User: A tryptophan on a strand of the target, a cyclophilin-like domain-containing protein from Pseudomonadota, lies in the site this nanobody covers. What surrounds it?

Target: MPIPIQITAGQTVLNAVLNDTTTARALAARLPMTVEGQRAEFDYCCIARTALETNPAELQDGWTNGDLLYGGGWFAILFAGQEQSKSYRDQMIVGHLEKGELARVRALGANESFTLSLR

Starting nanobody: QVQLVESGGRLVQTGGSLRLSCAASGDTSSISIMGWFRQAPGKEREFVAAIMLSLDSMYYADSVAGRFTISRDNAKNTVALQMNSLKPEDTAIYYCAAHSPGSPPGRFRYWGQGTQVTVSS

Predicted complex (target, then binder):
Amino acid sequence: MPIPIQITAGQTVLNAVLNDTTTARALAARLPMTVEGQRAEFDYCCIARTALETNPAELQDGWTNGDLLYGGGWFAILFAGQEQSKSYRDQMIVGHLEKGELARVRALGANESFTLSLR
Amino acid sequence: QVQLVESGGRLVQTGGSLRLSCAASGDTSSISIMGWFRQAPGKEREFVAAIMLSLDSMYYADSVAGRFTISRDNAKNTVALQMNSLKPEDTAIYYCAAHSPGSPPGRFRYWGQGTQVTVSS
Repeated sequence: MPIPIQITAGQTVLNAVLNDTTTARALAARLPMTVEGQRAEFDYCCIARTALETNPAELQDGWTNGDLLYGGGWFAILFAGQEQSKSYRDQMIVGHLEKGELARVRALGANESFTLSLR
Repeated sequence: QVQLVESGGRLVQTGGSLRLSCAASGDTSSISIMGWFRQAPGKEREFVAAIMLSLDSMYYADSVAGRFTISRDNAKNTVALQMNSLKPEDTAIYYCAAHSPGSPPGRFRYWGQGTQVTVSS
């Protein structure tokens, strides 16, 4: 049931997988989409224009580096901070970058336009 | 720390207009995004509009696009939300929110107390 996607930033194409959460399925139904990301300490934070259905039972505390988040007004590509992340409660994790992609996202610039599409 | 204070919420009739304002104070030099969220009774808080300050780029929820306009006032740490063609579905508490590079991922770190907007039929 995982849903393969690509996240494209300029010439860089990152492979990722959406999980089987209610929010991830709702996100997949709206692809393709483009979001504008600003690089921060732990993530690219991108304004999410559309609220998506969230099941409170699927929220988690913290993240693993490489996770994708959709909630609270954000789509985020989380590339750092997993060691500090447990204190950040009720995160809606919707997917994860595939193996090897974390280093590639860390090499991107300060502002990026990300296009998410089904693979 | 950053404090956000909203103003301008009130009762208006369907089809009317309203302007909300949000003033940021405190350690505001690192704020990168300011925006508006709303929460109606029994519903989850939802995104309304935001402005990325460094790019002067504006973003709107589909439900308000074409009716609402976010803008910066002459004061750099003040944003406004012009709300036109109001509908009963726009009734909610409207919250100002701000984000900085040090903010927790996936969340706006700073929130105002909210201002009530009520749209009557």

Model: That is target Trp74, numbering sequentially along each chain rather than by an antibody scheme. The binder meets it with Ile33 of CDR1 and His99, Arg107 and Phe108 of CDR3, while binder Phe47, Met52 and Tyr59 gather around target Ile47. All structures and binding effects here are computed, with none measured experimentally.

User: Say we engineer Gly106 to Ala into the binder. Gain, loss, or no real change in predicted binding?

Model: No real change. The CDR3 glycine only grazes the target. Alanine rests against target Leu69 and Trp74, and its backbone hydrogen-bonds to Asp43 and Trp74. Binder Arg107 loses its backbone bond to Trp74, however, which may offset this. The starting design stays.

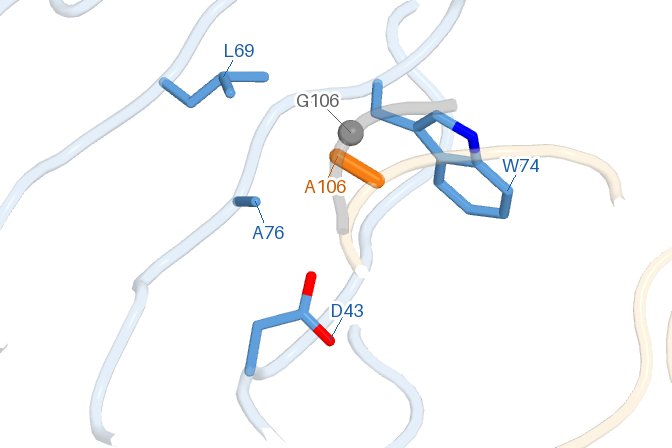
Gly106 to Ala, with the old side chain gray, the new one orange, and target Asp43, Leu69, Trp74 and Ala76 blue. Dashes in these pictures mark polar contacts in a single prediction; a bond that most other predictions lack is treated as absent in the text.

User: Does the His99 to Ile variant show enhanced predicted affinity over the best design so far?

Model: No, diminished. Histidine lies against target Cys45 and Trp74, whereas the isoleucine variant cannot be placed reliably. A flat ring may suit this surface better than a branched chain.

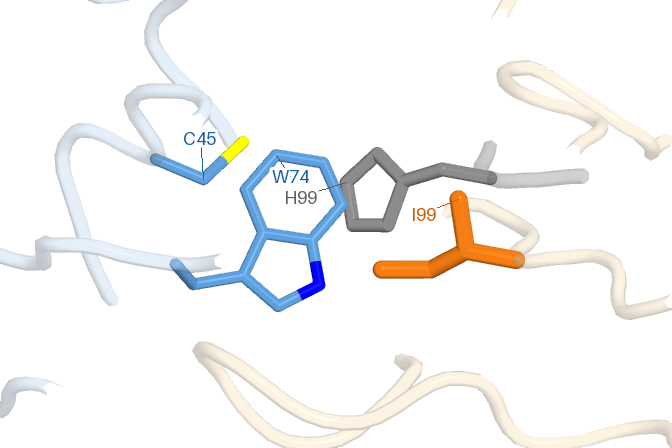
His99 to Ile, beside target Cys45 and Trp74.

User: How do Ile33 to Thr, Pro104 to Asn, Arg107 to Lys and Phe108 to Leu together alter the interaction?

Model: It is predicted to weaken, with no dependable bound structure. Binder Ile33, Arg107 and Phe108 all touch target Trp74, and Pro104 touches target Tyr88. Disturbing the tryptophan's surroundings is a plausible cause, but no single replacement can be blamed.

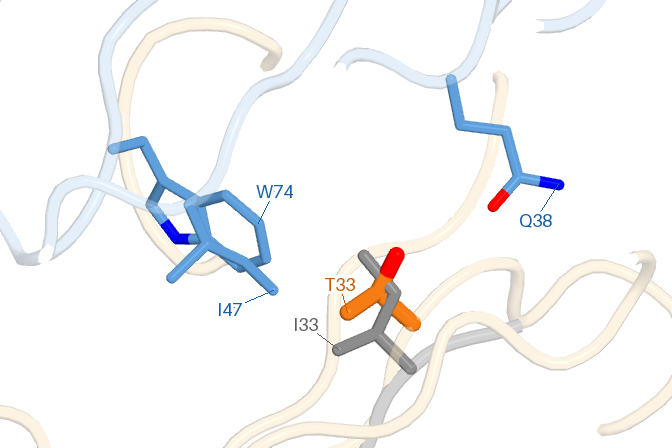
Ile33 to Thr, near target Gln38, Ile47 and Trp74.

User: Say we change Phe108 to Gly. Gain, loss, or no real change?

Model: A predicted loss. Glycine removes the ring that leans on target Trp74 and may also loosen CDR3. How this variant would sit is uncertain.

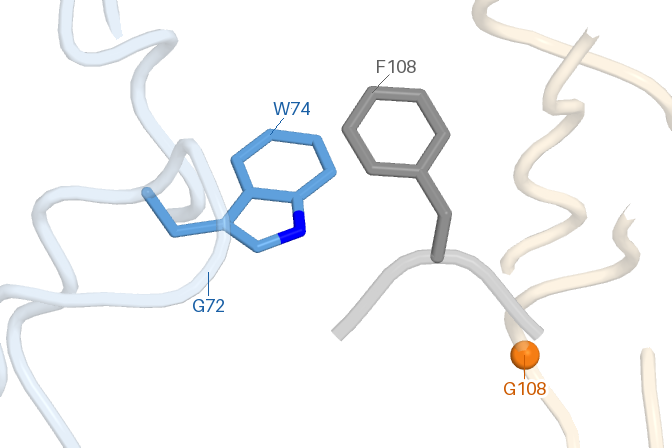
Phe108 to Gly, laid onto the earlier design's pose, with target Gly72 and Trp74.

User: Does Phe108 to Trp enhance predicted affinity?

Model: Yes, it does. Tryptophan keeps the contact with target Trp74, and its broader ring may cover that residue more fully. Although binder Pro105 loses touch with target Tyr88, this becomes the best design so far.

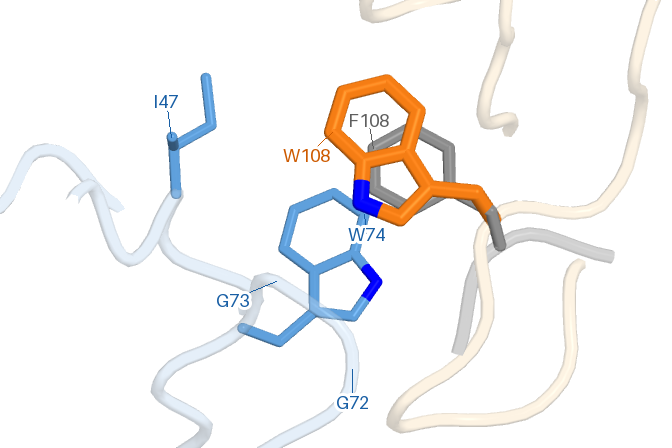
Phe108 to Trp, with target Ile47, Gly72, Gly73 and Trp74.

User: State how combining His99 to Trp, Pro105 to His, Gly106 to Ala and Arg107 to Gln alters the interaction.

Model: The modelled interaction is enhanced, and all four carry forward. Trp99 keeps histidine's contacts with target Cys45 and Trp74 and extends to Gln38 and Ala40. Where Pro105 rests on target Phe42, Asp43, Trp63 and Leu78, His105 lies against Trp63 and Tyr88 and hydrogen-bonds to Asp43 and Gln91, something proline's side chain cannot do.

Ala106 turns glycine's faint contact into a fit against target Cys45 and Trp74, with backbone bonds to Asp43 and Trp74. Gln107 trades arginine's bonds to target Trp74 and Arg89 for contact with Tyr88. Binder Pro104 also leaves Tyr88 for target Glu41 and a backbone bond with Phe42. The credit belongs to the group.

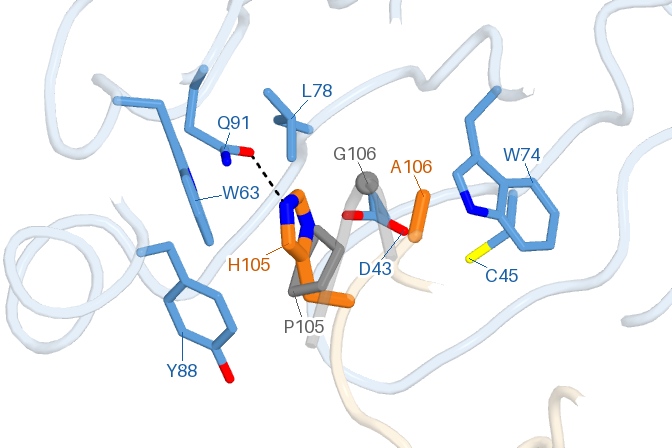
Pro105 to His and Gly106 to Ala, among target Asp43, Cys45, Trp63, Trp74, Tyr88 and Gln91.

User: Say we introduce Trp99 to Val with His105 to Arg. Gain, loss, or no real change?

Model: A computed loss. Arg105 forms a salt bridge with target Asp43 and keeps the bond to Gln91, but Val99 reaches only Trp74, giving up Gln38, Ala40 and Cys45. Binder Ala106 also loses its bond to Asp43. The new charge pair apparently cannot make up for what goes missing.

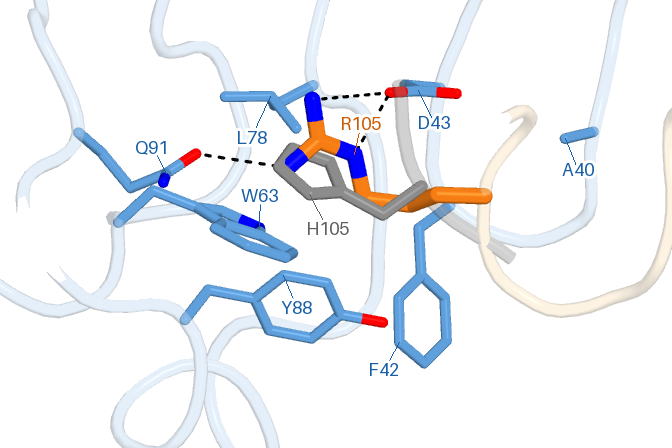
His105 to Arg, among target Phe42, Asp43, Trp63, Leu78, Tyr88 and Gln91.

User: Does the Gly102 to Asn variant show enhanced predicted affinity?

Model: Yes, greatly enhanced, and it becomes the best design so far. The contacts do not explain it. Neither residue at this CDR3 position touches the target steadily, and the variant loses binder Phe37's contact with target Gly73 and binder Trp108's bond to the target Gly72 backbone. Replacing glycine might restrict the loop usefully, but that is conjecture.

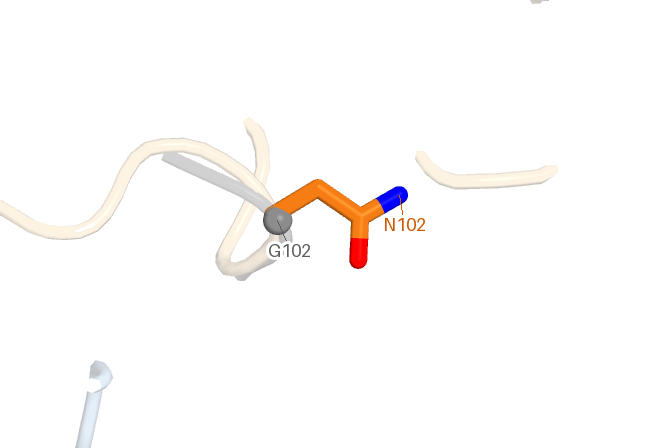
Gly102 to Asn, with no target residue close enough to draw.

User: How do Tyr59 to Asn, Trp99 to His, Ser103 to Thr and Trp108 to Glu alter the interaction?

Model: It is predicted to weaken sharply, and no reliable complex emerges. Ser103 only brushes target Ala40, but Tyr59 in CDR2 covers target Glu36, Ile47 and Arg49, and both binder tryptophans meet Trp74. Losing so much aromatic surface at once probably matters.

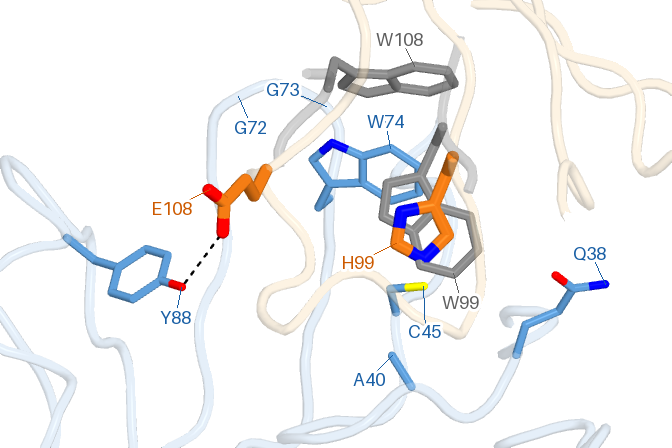
Trp99 to His and Trp108 to Glu, with target Gln38, Ala40, Cys45, Gly72 and Trp74.

User: Say we pair Ala50 to Thr with Ala106 to Gly. Gain, loss, or no real change?

Model: A large predicted loss, with the binder's placement unresolved. Ala50 in CDR2 scarcely reaches target Ile47, while Ala106 sits against target Cys45 and Trp74 and bonds to Asp43. Added bulk at 50, the missing methyl at 106, or both could be responsible.

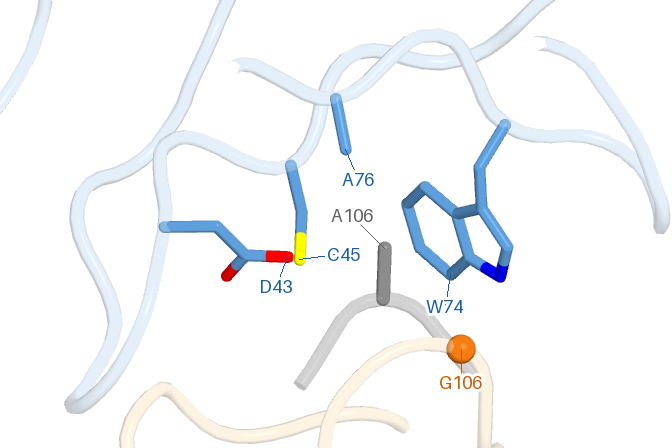
Ala106 to Gly, near target Asp43, Cys45, Trp74 and Ala76.

User: Does Ile33 to Gly with Ala106 to Leu enhance predicted affinity?

Model: No, it falls steeply, and no trustworthy arrangement is found. Glycine removes the side chain touching target Ile47 and Trp74, while leucine may overfill alanine's space beside Cys45 and Trp74. The effects cannot be separated.

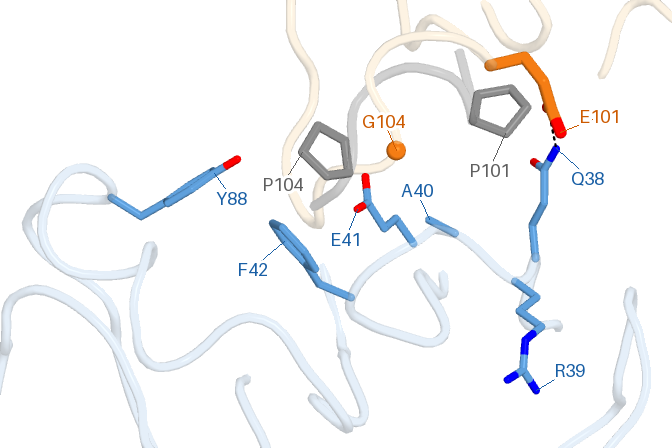
Ala106 to Leu, among target Asp43, Trp63, Leu69, Trp74 and Leu78.

User: State how Leu53 to Trp with Gln107 to Ile alters the interaction.

Model: The predicted interaction is enhanced, and both are kept. Position 53 in CDR2 makes no lasting target contact before or after. Ile107 touches target Tyr88 as glutamine does, and its nonpolar chain may suit that ring better. Elsewhere, binder Ser54 gains a hydrogen bond to target Gln38, Phe37 returns to target Gly73, and Trp108 regains its bond to target Gly72. Either replacement could be acting indirectly.

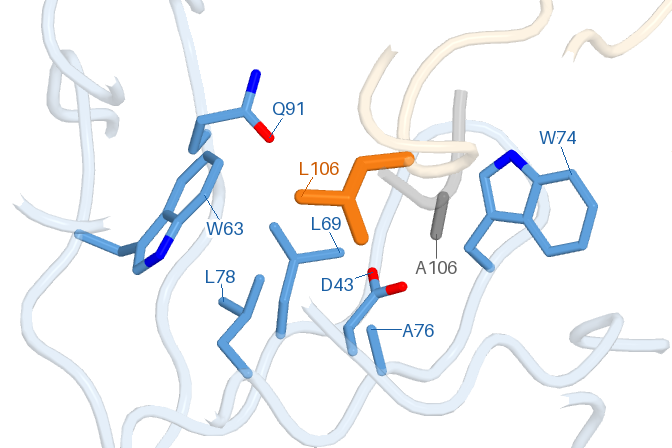
Gln107 to Ile, beside target Trp74 and Tyr88.

User: Say we engineer in Ser32 to Tyr and Ala106 to Asp. Gain, loss, or no real change?

Model: A large computed loss, with no convincing bound structure. Tyrosine replaces the small CDR1 serine that hydrogen-bonds to target Gln38, and aspartate would bring negative charge close to target Asp43. Crowding and repulsion are both plausible.

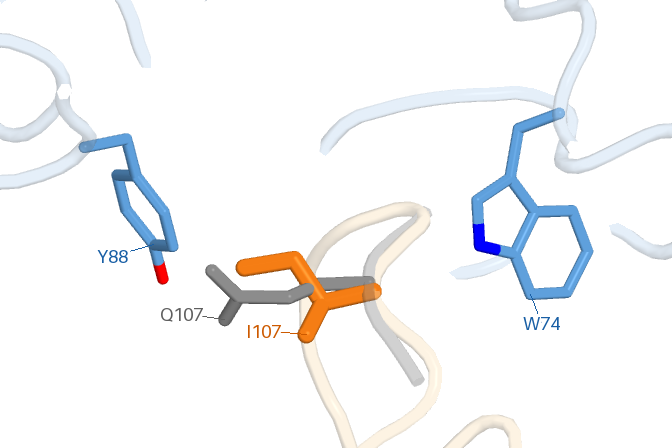
Ala106 to Asp, near target Asp43, Cys45, Trp74 and Gln91.

User: Does Ala106 to Gly alone enhance predicted affinity over the best design so far?

Model: No, it is greatly diminished. Glycine keeps the backbone bond to target Trp74 but loses the bond to Asp43 and the close fit against Cys45 and Trp74. Binder Tyr59 and Trp108 let go of target Arg49 and Gly72, respectively, though binder Asp62 gains a salt bridge with target Arg30. Since alanine makes no real difference in the starting design, its value seems to depend on the replacements made since.

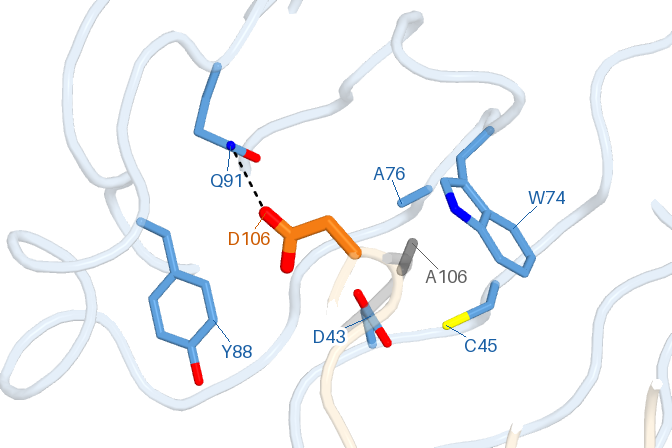
Ala106 to Gly, with target Asp43, Cys45, Trp74 and Ala76.

User: State how Trp99 to Leu alters the interaction.

Model: The modelled interaction is much diminished, and the binder has no clear placement. Leucine is hydrophobic but probably cannot span target Gln38, Ala40, Cys45 and Trp74 as tryptophan does. Along with the isoleucine and valine variants, this suggests a preference for a broad, flat ring.

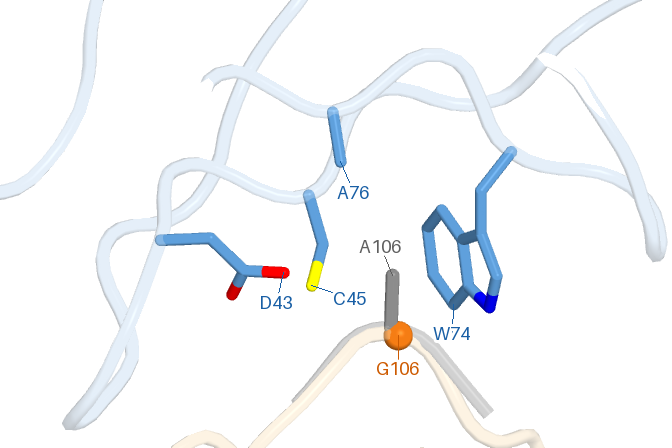
Trp99 to Leu, beside target Gln38, Ala40, Cys45 and Trp74.

User: Say we combine Ser32 to Thr and Pro104 to Tyr. Gain, loss, or no real change?

Model: A large predicted loss, leaving the new contacts uncertain. Pro104 lies against target Phe42 and bonds with it backbone to backbone, an arrangement that proline's rigidity may support. Threonine keeps a hydroxyl, but its extra methyl could disturb the bond to target Gln38, so either may contribute.

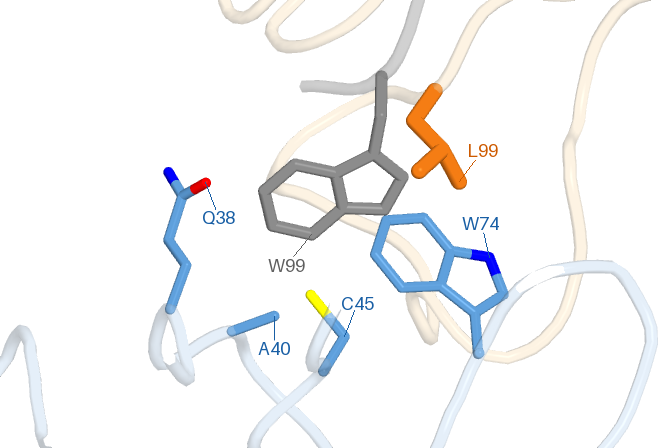
Pro104 to Tyr, laid onto the earlier design's pose, with target Glu41, Phe42, Asp43 and Trp63.

User: Does Ala50 to Pro with Trp108 to Asp enhance predicted affinity?

Model: No, it drops sharply, with no credible complex. Aspartate removes the ring that meets target Trp74 and hydrogen-bonds to the Gly72 backbone. Ala50 only skims target Ile47, but proline there could distort the binder's own backbone.

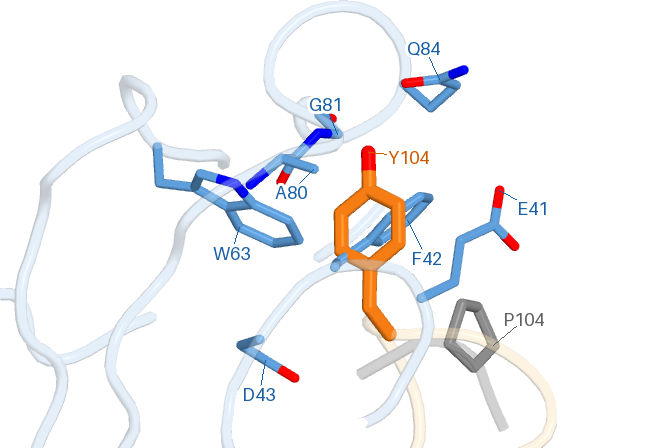
Trp108 to Asp, laid onto the earlier design's pose, with target Gly72, Gly73, Trp74 and Tyr88.

User: Which design is best overall?

Model: The one carrying Leu53 to Trp, His99 to Trp, Gly102 to Asn, Pro105 to His, Gly106 to Ala, Arg107 to Ile and Phe108 to Trp. It is predicted to bind far better than the start, with a confidently modelled interface.

Final nanobody: QVQLVESGGRLVQTGGSLRLSCAASGDTSSISIMGWFRQAPGKEREFVAAIMWSLDSMYYADSVAGRFTISRDNAKNTVALQMNSLKPEDTAIYYCAAWSPNSPHAIWRYWGQGTQVTVSS

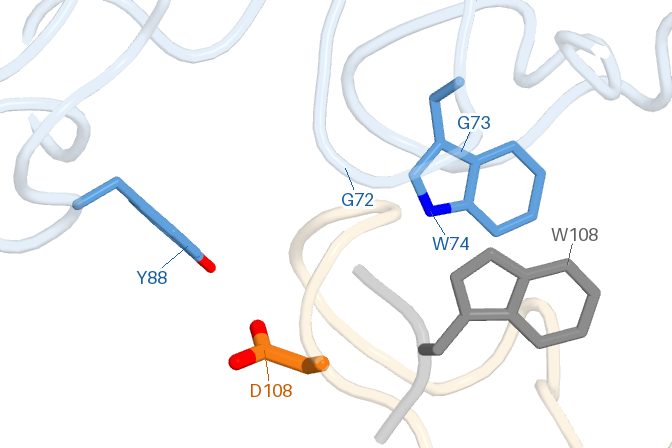

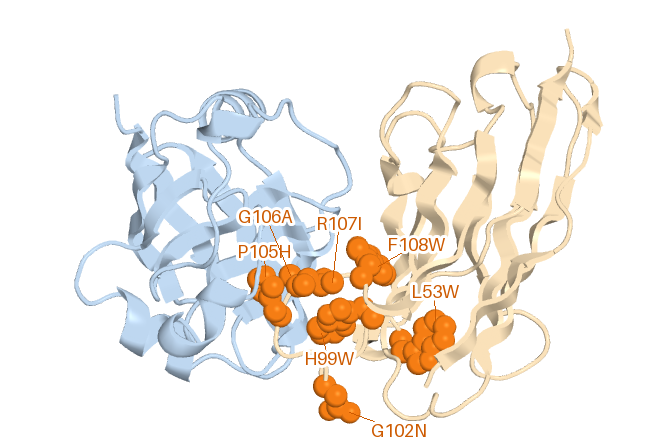

The whole final complex, with the target pale blue, the binder pale orange, and side chains that differ from the start as orange spheres.

User: What does this target want from a binder?

Model: The predictions favor enclosing target Trp74 with large aromatic rings at binder positions 99 and 108 and, in the remodelled CDR3, a small alanine at 106 whose backbone bonds to target Asp43 and Trp74. They also favor asparagine over glycine at 102, for reasons the contacts leave open.

Other preferences rest on combined replacements and are less certain: proline at 104 against target Phe42, histidine at 105 bonding to target Asp43 and Gln91, and isoleucine at 107 against target Tyr88. In the model, binder Ile33, Phe47, Met52 and Tyr59 give target Ile47 a hydrophobic cover, while binder Ser32 and Ser54 hydrogen-bond to target Gln38.

The predictions argue against aliphatic side chains at 99, glycine at 108, and a return to glycine at 106. Combined variants also caution against acidic residues at 108 and bulk or negative charge at 106.